# Mutations in a minibinder against a DUF4878 domain-containing protein

The surface covered by the starting binder combined a helical stretch of the target, bearing small polar side chains, methionines and lysines, with a largely charged segment near its C-terminus. The target was a DUF4878 domain-containing protein from Puia, and the 63-residue minibinder lay against it with two helices. All structures and binding outcomes here are predictions, with no experimental affinity measurement behind them.

Target sequence: MIKKFLLPATLLLLAACNNSQSFKKAEDAQDAGREFIRASLDGNYEKASFYLYPDSTNKMMFAKWKKDYDNMNPNEKQKYKDADILVFDSHPVNDSVASFTYANSYKKDTTTIRIMRVNGDWLVDLKEILNNRH

Starting binder sequence: QNYFEGLNFNEEQQKILREIRERRRRLYAEAGGGDPEAIEENYERMIQMFLEYVEEEQEEEQQ

Predicted starting complex, target first:
Amino acid sequence: MIKKFLLPATLLLLAACNNSQSFKKAEDAQDAGREFIRASLDGNYEKASFYLYPDSTNKMMFAKWKKDYDNMNPNEKQKYKDADILVFDSHPVNDSVASFTYANSYKKDTTTIRIMRVNGDWLVDLKEILNNRH
Amino acid sequence: QNYFEGLNFNEEQQKILREIRERRRRLYAEAGGGDPEAIEENYERMIQMFLEYVEEEQEEEQQ
């Protein structure tokens, strides 16, 4: 019975301390891109939003992506969860902006996003996605 | 354009529209102005996405 206290006490401590969504800040632009894309593929939109540049337009675009994901059947969602991230290019544009070109191994559509440094944080800007349609 | 003056946008929607217009101005100002055709195409796509978003929100509010 006493050994069971270590597990419950540890669990209680974690529950008492873990009352918020604690995600790691990205270490650099590539890390921000990978974390955002992985979270989105997994359907973890709370985590994905942590890496999103939070202007109103990005929030609008993100809400549409979440709605599309939420409407997928479970088999389709699982294919995105199982997909790998294929990085084709990642380079700085300037000190505050990087370009990140990738595809997921399920759809294989090549997409370029921007990663922006704001107050020391690297965050994803979705607005460039619309530039390369067609 | 001018057809937006007859539409009622809430505060968040007005902020999105301002951001889209500000982005368009920034793209023209960057590095010698960029490619006007690409800038206008991006702007038109952003506006279409915005109008769809507004329409979807209005439908949800009617429920």
């Amino acid at each position: 019975m006493i050994k069971k206290f270590l597990l419950p006490a540890t669990l209680l401590l974690l529950a008492a301390c873990n009352n918020s969504q604690s995600f790691k800040k990205a270490e650099d632009a590539q890390d921000a891109g990978r974390e955002f894309i992985r979270a989105s593929l997994d359907g973890n939109y709370e985590k994905a939003s942590f890496y999103l540049y939070p202007d109103s337009t990005n929030k609008m675009m993100f809400a549409k992506w979440k709605k599309d994901y939420d409407n997928m059947n479970p088999n389709e969602k699982q294919k995105y969860k199982d997909a790998d991230i294929l990085v084709f290019d990642s380079h700085p544009v300037n000190d505050s902006v990087a370009s990140f070109t990738y595809a997921n191994s399920y759809k294989k559509d090549t997409t370029t996003i921007r990663i922006m440094r704001v107050n020391g944080d690297w965050l994803v800007d979705l607005k460039e996605i619309l530039n390369n349609r067609h | 354009q001018n057809y937006f003056e007859g539409l009622n946008f809430n505060e968040e929607q007005q902020k999105i529209l301002r951001e889209i217009r500000e982005r368009r101005r920034r793209l023209y100002a960057e590095a010698g102005g960029g490619d006007p055709e690409a800038i206008e195409e991006n702007y038109e796509r952003m506006i279409q996405m915005f109008l769809e978003y507004v329409e979807e929100e209005q439908e949800e509010e009617q429920q």

Each mutant was made from, and compared with, the best design up to that point, called the incumbent. Mutations always refer to the binder.

## 1. I20Y and R45Q

The predicted outcome of I20Y with R45Q for target engagement was a large loss. Ile20, in helix 1, had grazed target Thr57, while Arg45, in helix 2, had hydrogen-bonded to the backbone of target Leu130 and rested against target Arg133. The mutant could not be placed reliably. Tyrosine may have crowded the interface, or glutamine may have lacked arginine's reach.

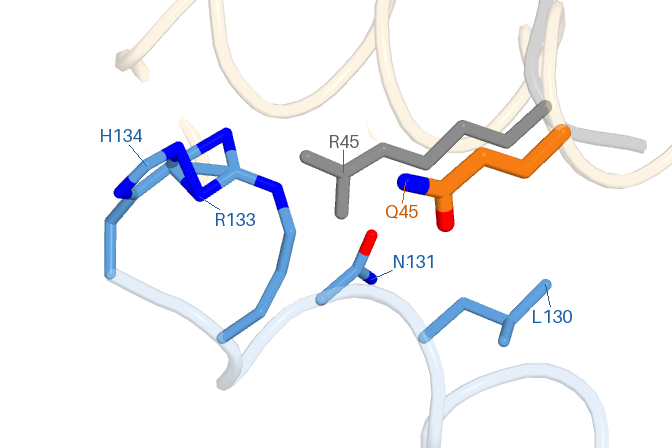
R45Q beside target Leu130, Asn131 and Arg133, with the old side chain gray, the new one orange and target residues blue, as in all close-ups. In every panel, a dashed line is a polar contact in that particular model; the discussion ignores those that don't recur across predictions.

## 2. E19N and E60D

Carrying E19N and E60D, the modelled complex appeared far less stable than the incumbent's. Glu19, in helix 1, had hydrogen-bonded to target Thr57 and the backbone of target Ser56 and Thr57, despite the like charge of target Asp55 nearby. Glu60, in helix 2, had formed a salt bridge with target Lys67. No dependable pose emerged, perhaps because the shorter replacements could not reach these partners.

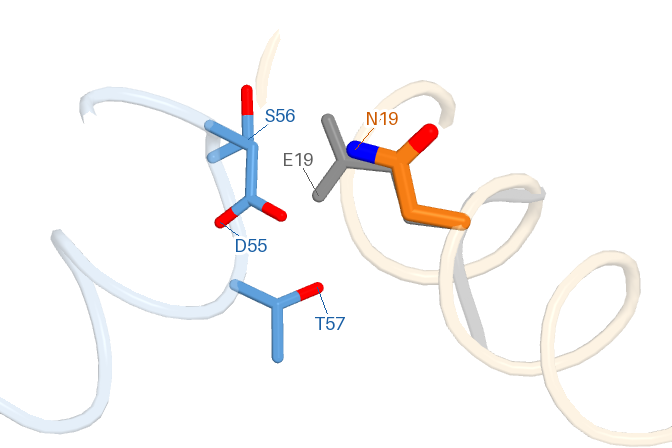
E19N, superposed on the incumbent's pose, with target Asp55, Ser56 and Thr57.

## 3. E30R and F50L

The E30R/F50L variant was predicted to bind far better and became the incumbent. Loop residue 30 made no persistent target contact before or after, and Leu50, in helix 2, lay against target Met60 as phenylalanine had. Binder Glu56 gained packing with target Lys67, while Glu19 lost its hydrogen bond to the target Thr57 backbone and Arg45 left target Arg133. These contacts did not explain so large a gain, and neither mutation could be credited alone.

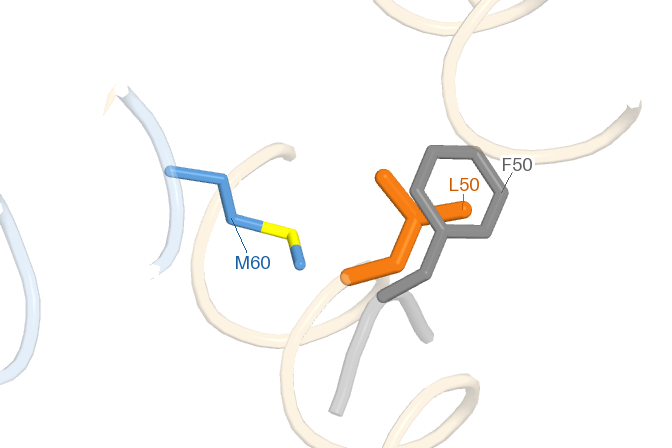
F50L beside target Met60.

## 4. K15E and N42E

Carrying K15E and N42E, the binder was expected to attach less firmly. In helix 1, Glu15 hydrogen-bonded to target Ser56, which lysine had only brushed; in helix 2, Glu42 sat more closely against target Leu130 than asparagine had. The contacts alone suggested no loss, but added negative charge may have been unwelcome on a surface containing target Asp55 and Glu128.

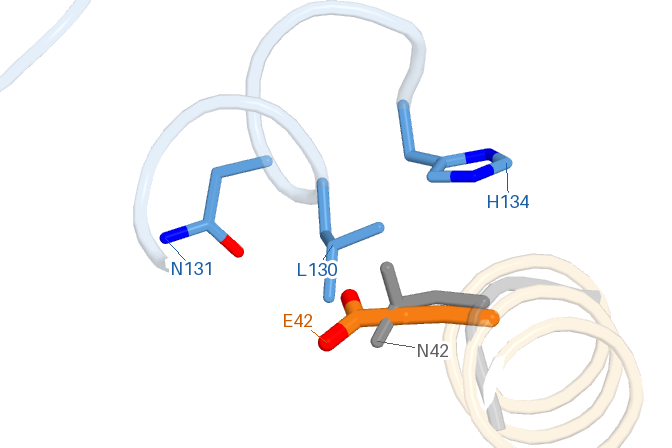
N42E with target Leu130, Asn131 and His134.

## 5. E19L and R23M

For E19L with R23M, the computed outcome was a large loss of engagement. The pose shifted, and Leu19 merely leaned on target Thr57, to which glutamate had hydrogen-bonded. In helix 1, Arg23 had lain against target Lys127, whereas methionine met target Leu130 and Asn131. Two side chains without polar anchoring groups may have let the helix slide.

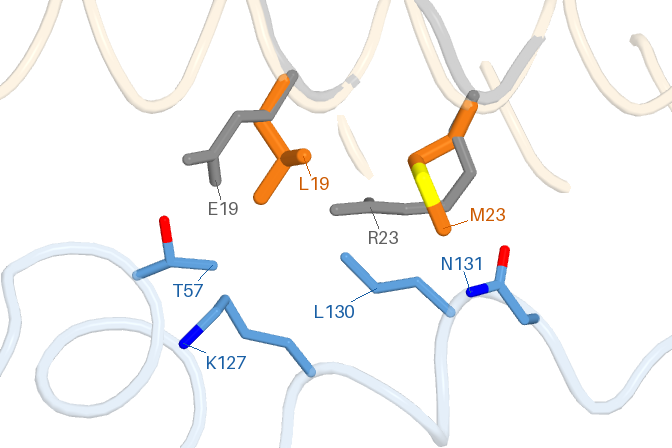
R23M and E19L near target Thr57, Lys127, Leu130 and Asn131, with the old binder superposed on the new pose.

## 6. E19G and E56G

With E19G and E56G, the complex was predicted to be much less stable, and its arrangement was uncertain. Glycine removed both the hydrogen bond from Glu19 to target Thr57 and the salt bridge from Glu56, in helix 2, to target Lys67. Its flexibility could also have weakened both helices.

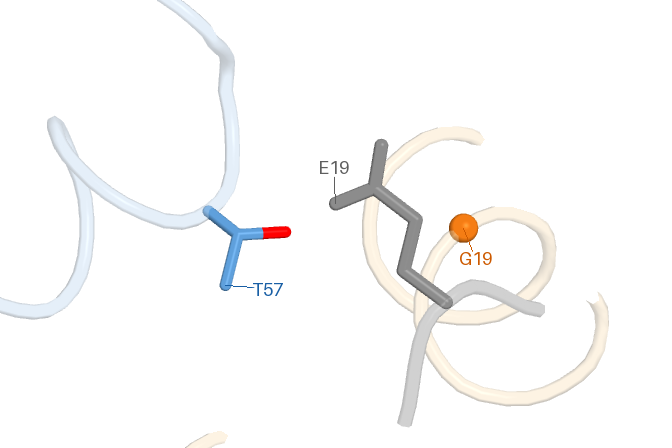
E19G beside target Thr57.

## 7. N42F and Y53I

The N42F/Y53I variant bound far worse in the prediction, with no credible placement on the target. Asn42 had only skimmed target Leu130, while Tyr53, in helix 2, had covered target Met60 and Ala63. Isoleucine may have been a poor substitute for that broad ring, or phenylalanine too bulky at position 42.

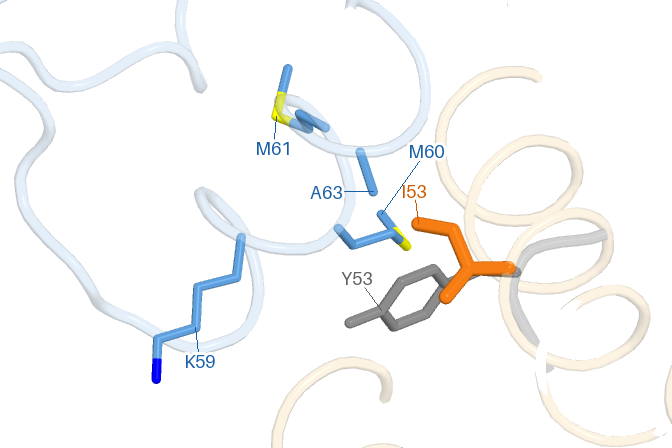
Y53I, superposed on the incumbent's pose, with target Lys59, Met60, Met61 and Ala63.

## 8. E19Y and E52K

Bearing E19Y and E52K, the binder was predicted to attach much less firmly. Glu19 had hydrogen-bonded to target Thr57, and Glu52, in helix 2, had grazed target Lys64; neither replacement held a lasting contact. The pose moved, parting binder Arg23 from target Lys127 and binder Glu56 from target Lys67. The lost hydrogen bond, or repulsion between binder Lys52 and target Lys64, could have been responsible.

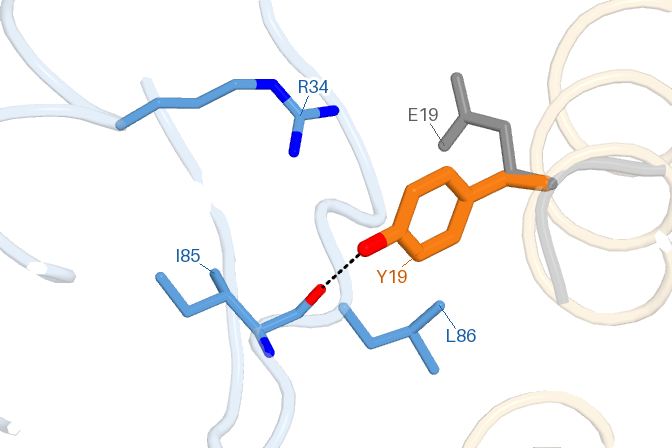
E19Y with target Arg34, Ile85 and Leu86, the old binder superposed on the new pose.

## 9. R23H and M46L

The predicted effect of R23H with M46L on engagement was an improvement, and this mutant became the incumbent. His23 kept arginine's contact with target Lys127 and added target Glu128. Leu46, in helix 2, kept methionine's contact with target Met61 and added target Lys127. Compact, largely uncharged side chains plausibly suited the hydrocarbon stem of that lysine, though neither was tested alone.

The pose also shifted. Binder Lys15 settled against target Ser56, and Glu19 gained packing with target Asp55 and a hydrogen bond to the target Ser56 backbone. Binder Met49 drew away from target Met60 and Lys64, and Leu50 from target Met60.

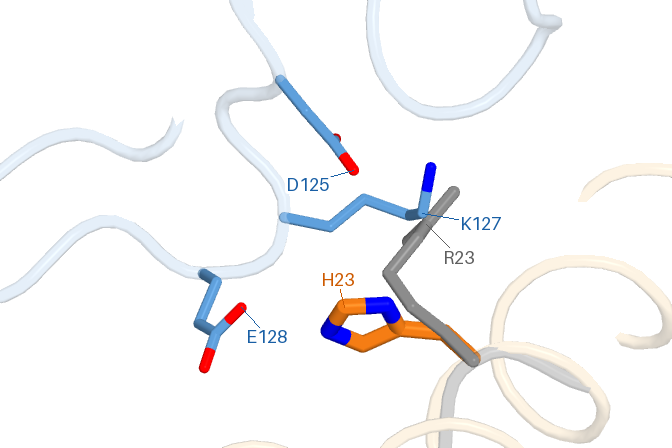
R23H with target Asp125, Lys127 and Glu128, the old binder superposed on the new pose.

## 10. E19V and L50N

Carrying E19V and L50N, the computed complex appeared far less stable and had no well-defined pose. Valine could not reproduce the hydrogen bonds from Glu19 to target Ser56 and Thr57. Leu50 had only brushed target Met60, but polar asparagine may have disturbed the hydrophobic packing there.

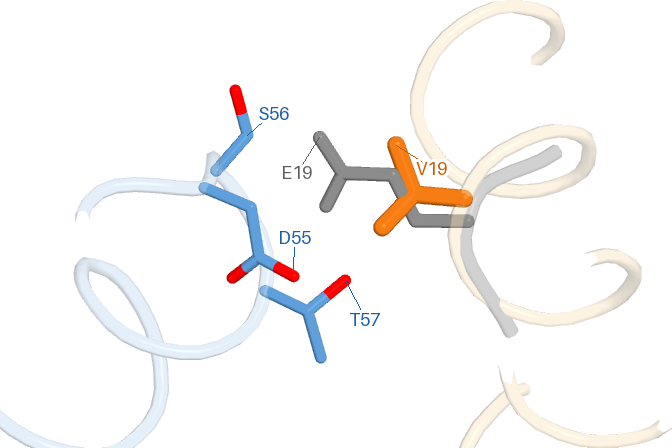
E19V, superposed on the incumbent's pose, with target Asp55, Ser56 and Thr57.

## 11. E19L and L50K

The E19L/L50K variant was dropped, with far worse predicted binding and no trustworthy pose. Leucine approached glutamate in size but could not hydrogen-bond to target Ser56 and Thr57, while lysine put a charge where Leu50 had grazed target Met60. Either change could have unseated the binder.

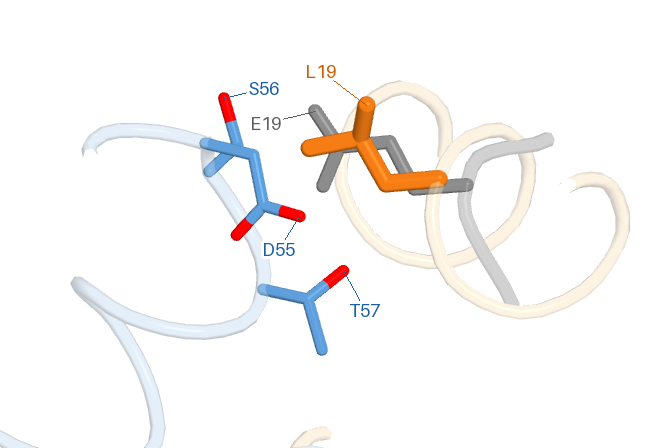
E19L, superposed on the incumbent's pose, with target Asp55, Ser56 and Thr57.

## 12. I39V and R45Y

With I39V and R45Y, the binder was expected to attach about as firmly, so the incumbent stayed. Position 39, in helix 2, made no persistent target contact with either side chain. Tyr45 lay against target Ile129 and Arg133, whereas arginine had just touched target Asn131. Extra contact at this edge apparently added little.

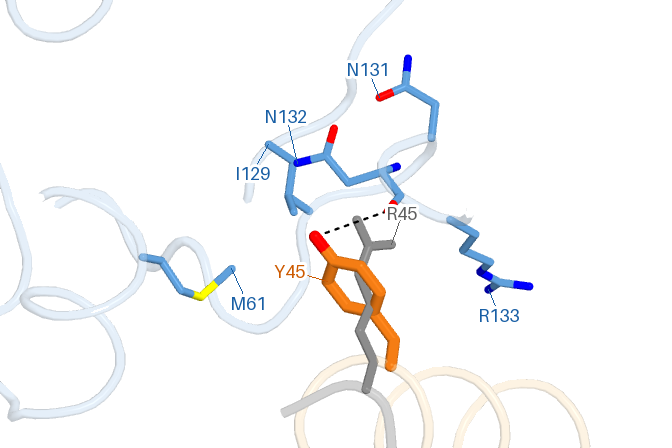
R45Y with target Ile129, Asn131 and Arg133.

## 13. E19A and R30Y

The modelled outcome of E19A with R30Y was a large loss of engagement, leaving the pose unresolved. Alanine removed the hydrogen bonds from Glu19 to target Ser56 and Thr57. In this incumbent, Arg30 had formed a salt bridge with target Glu128, despite nearby target Arg114, and tyrosine could not supply that charge. Both losses may have contributed.

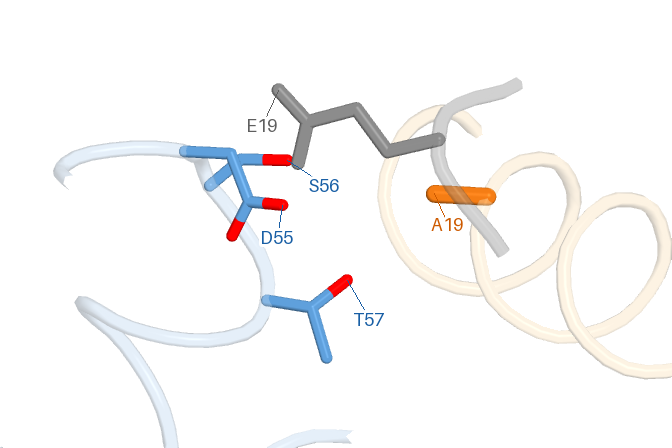
E19A with target Asp55, Ser56 and Thr57.

## 14. E19K and L27M

Carrying E19K and L27M, the predicted complex appeared much less stable. Glu19 had engaged target Asp55, Ser56 and Thr57, and Leu27, in helix 1, had rested on target Glu128. The binder adopted a different pose in which neither replacement kept a regular contact. Lysine might have paired with target Asp55, but it cannot accept hydrogen bonds, which probably mattered more.

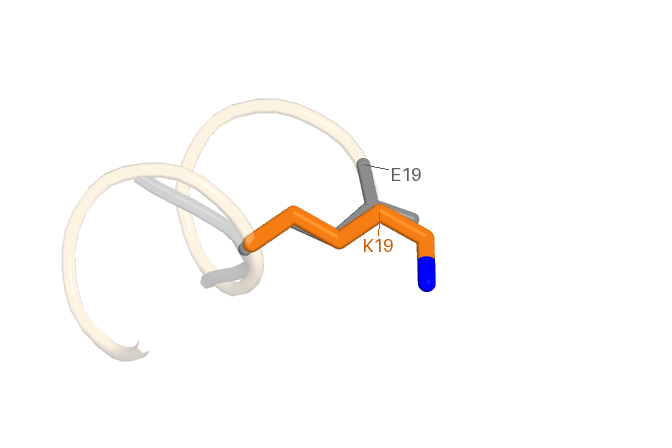
E19K, with the old binder superposed on the new pose and no target residue near enough to draw.

## 15. L27F and R30H

The L27F/R30H variant was predicted to bind worse and was set aside. Phe27 kept leucine's contact with target Glu128 and added target Arg114, but His30 lost arginine's salt bridge to target Glu128. Binder His23 gained a hydrogen bond to that glutamate, and binder Arg45 one to the target Lys127 backbone. The lost ion pair may have outweighed these additions, although the larger ring could also have been a liability.

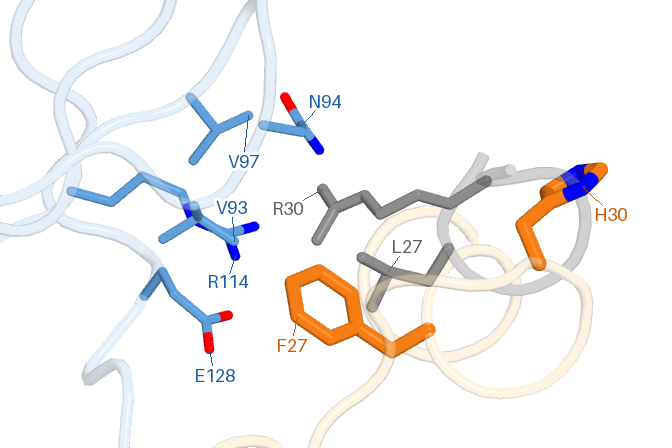
R30H and L27F with target Val93, Asn94, Val97, Arg114 and Glu128.

## 16. K15Q and N42Q

Carrying K15Q and N42Q, the binder was predicted to attach with roughly equal firmness, and the incumbent was retained. Gln15 touched target Ser56 more lightly than lysine had. Asn42 had hydrogen-bonded to the backbone of target Lys127, and glutamine used that of target Glu128 instead. Neutral amides seemed tolerated at both positions.

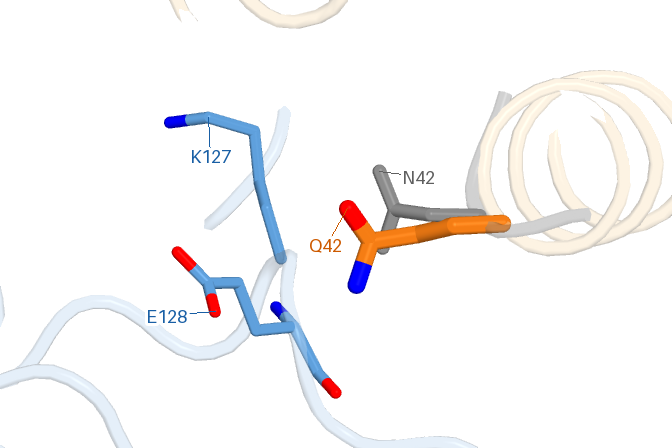
N42Q with target Lys127 and Glu128.

## The final design and what the target favored

The best design was mutant 9, carrying R23H, E30R, M46L and F50L. It was predicted to bind far better than the starting design, with a confidently modelled interface.

Final binder sequence: QNYFEGLNFNEEQQKILREIREHRRRLYARAGGGDPEAIEENYERLIQMLLEYVEEEQEEEQQ

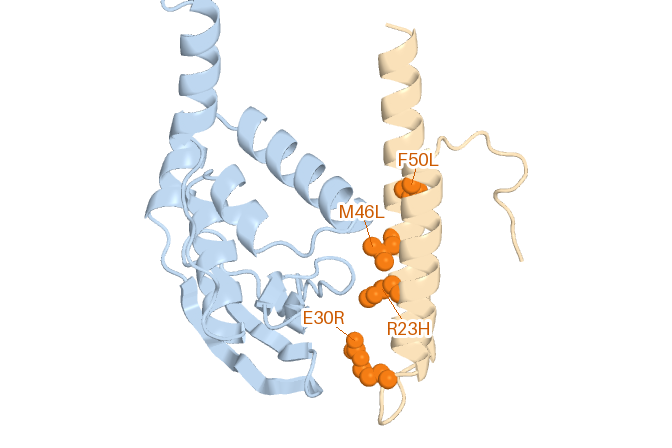
The final complex, with the target pale blue, the binder pale orange and side chains that differ from the start as orange spheres.

The predictions favored glutamate at binder position 19, hydrogen-bonding to target Ser56 and Thr57. Every mutant that replaced it fared far worse, although each also carried another mutation. Beside it, binder Ile16, Leu46, Met49 and Tyr53 covered target Met60 and Met61 with hydrophobic or aromatic side chains, and leucine at position 50 belonged to the better designs. Around target Lys127 and Glu128, the preferred arrangement was compact packing by binder His23, Leu27 and Leu46, a salt bridge from Arg30, and an amide at position 42 bonding to the target backbone.

Binder positions 39 and 45 tolerated valine and tyrosine, and position 15 glutamine, without predicted gain. With the caution that all mutations came in pairs, the predictions argued against replacing Glu19 or Arg30, placing acids at 15 and 42, making position 50 polar, or giving up the ring at 53.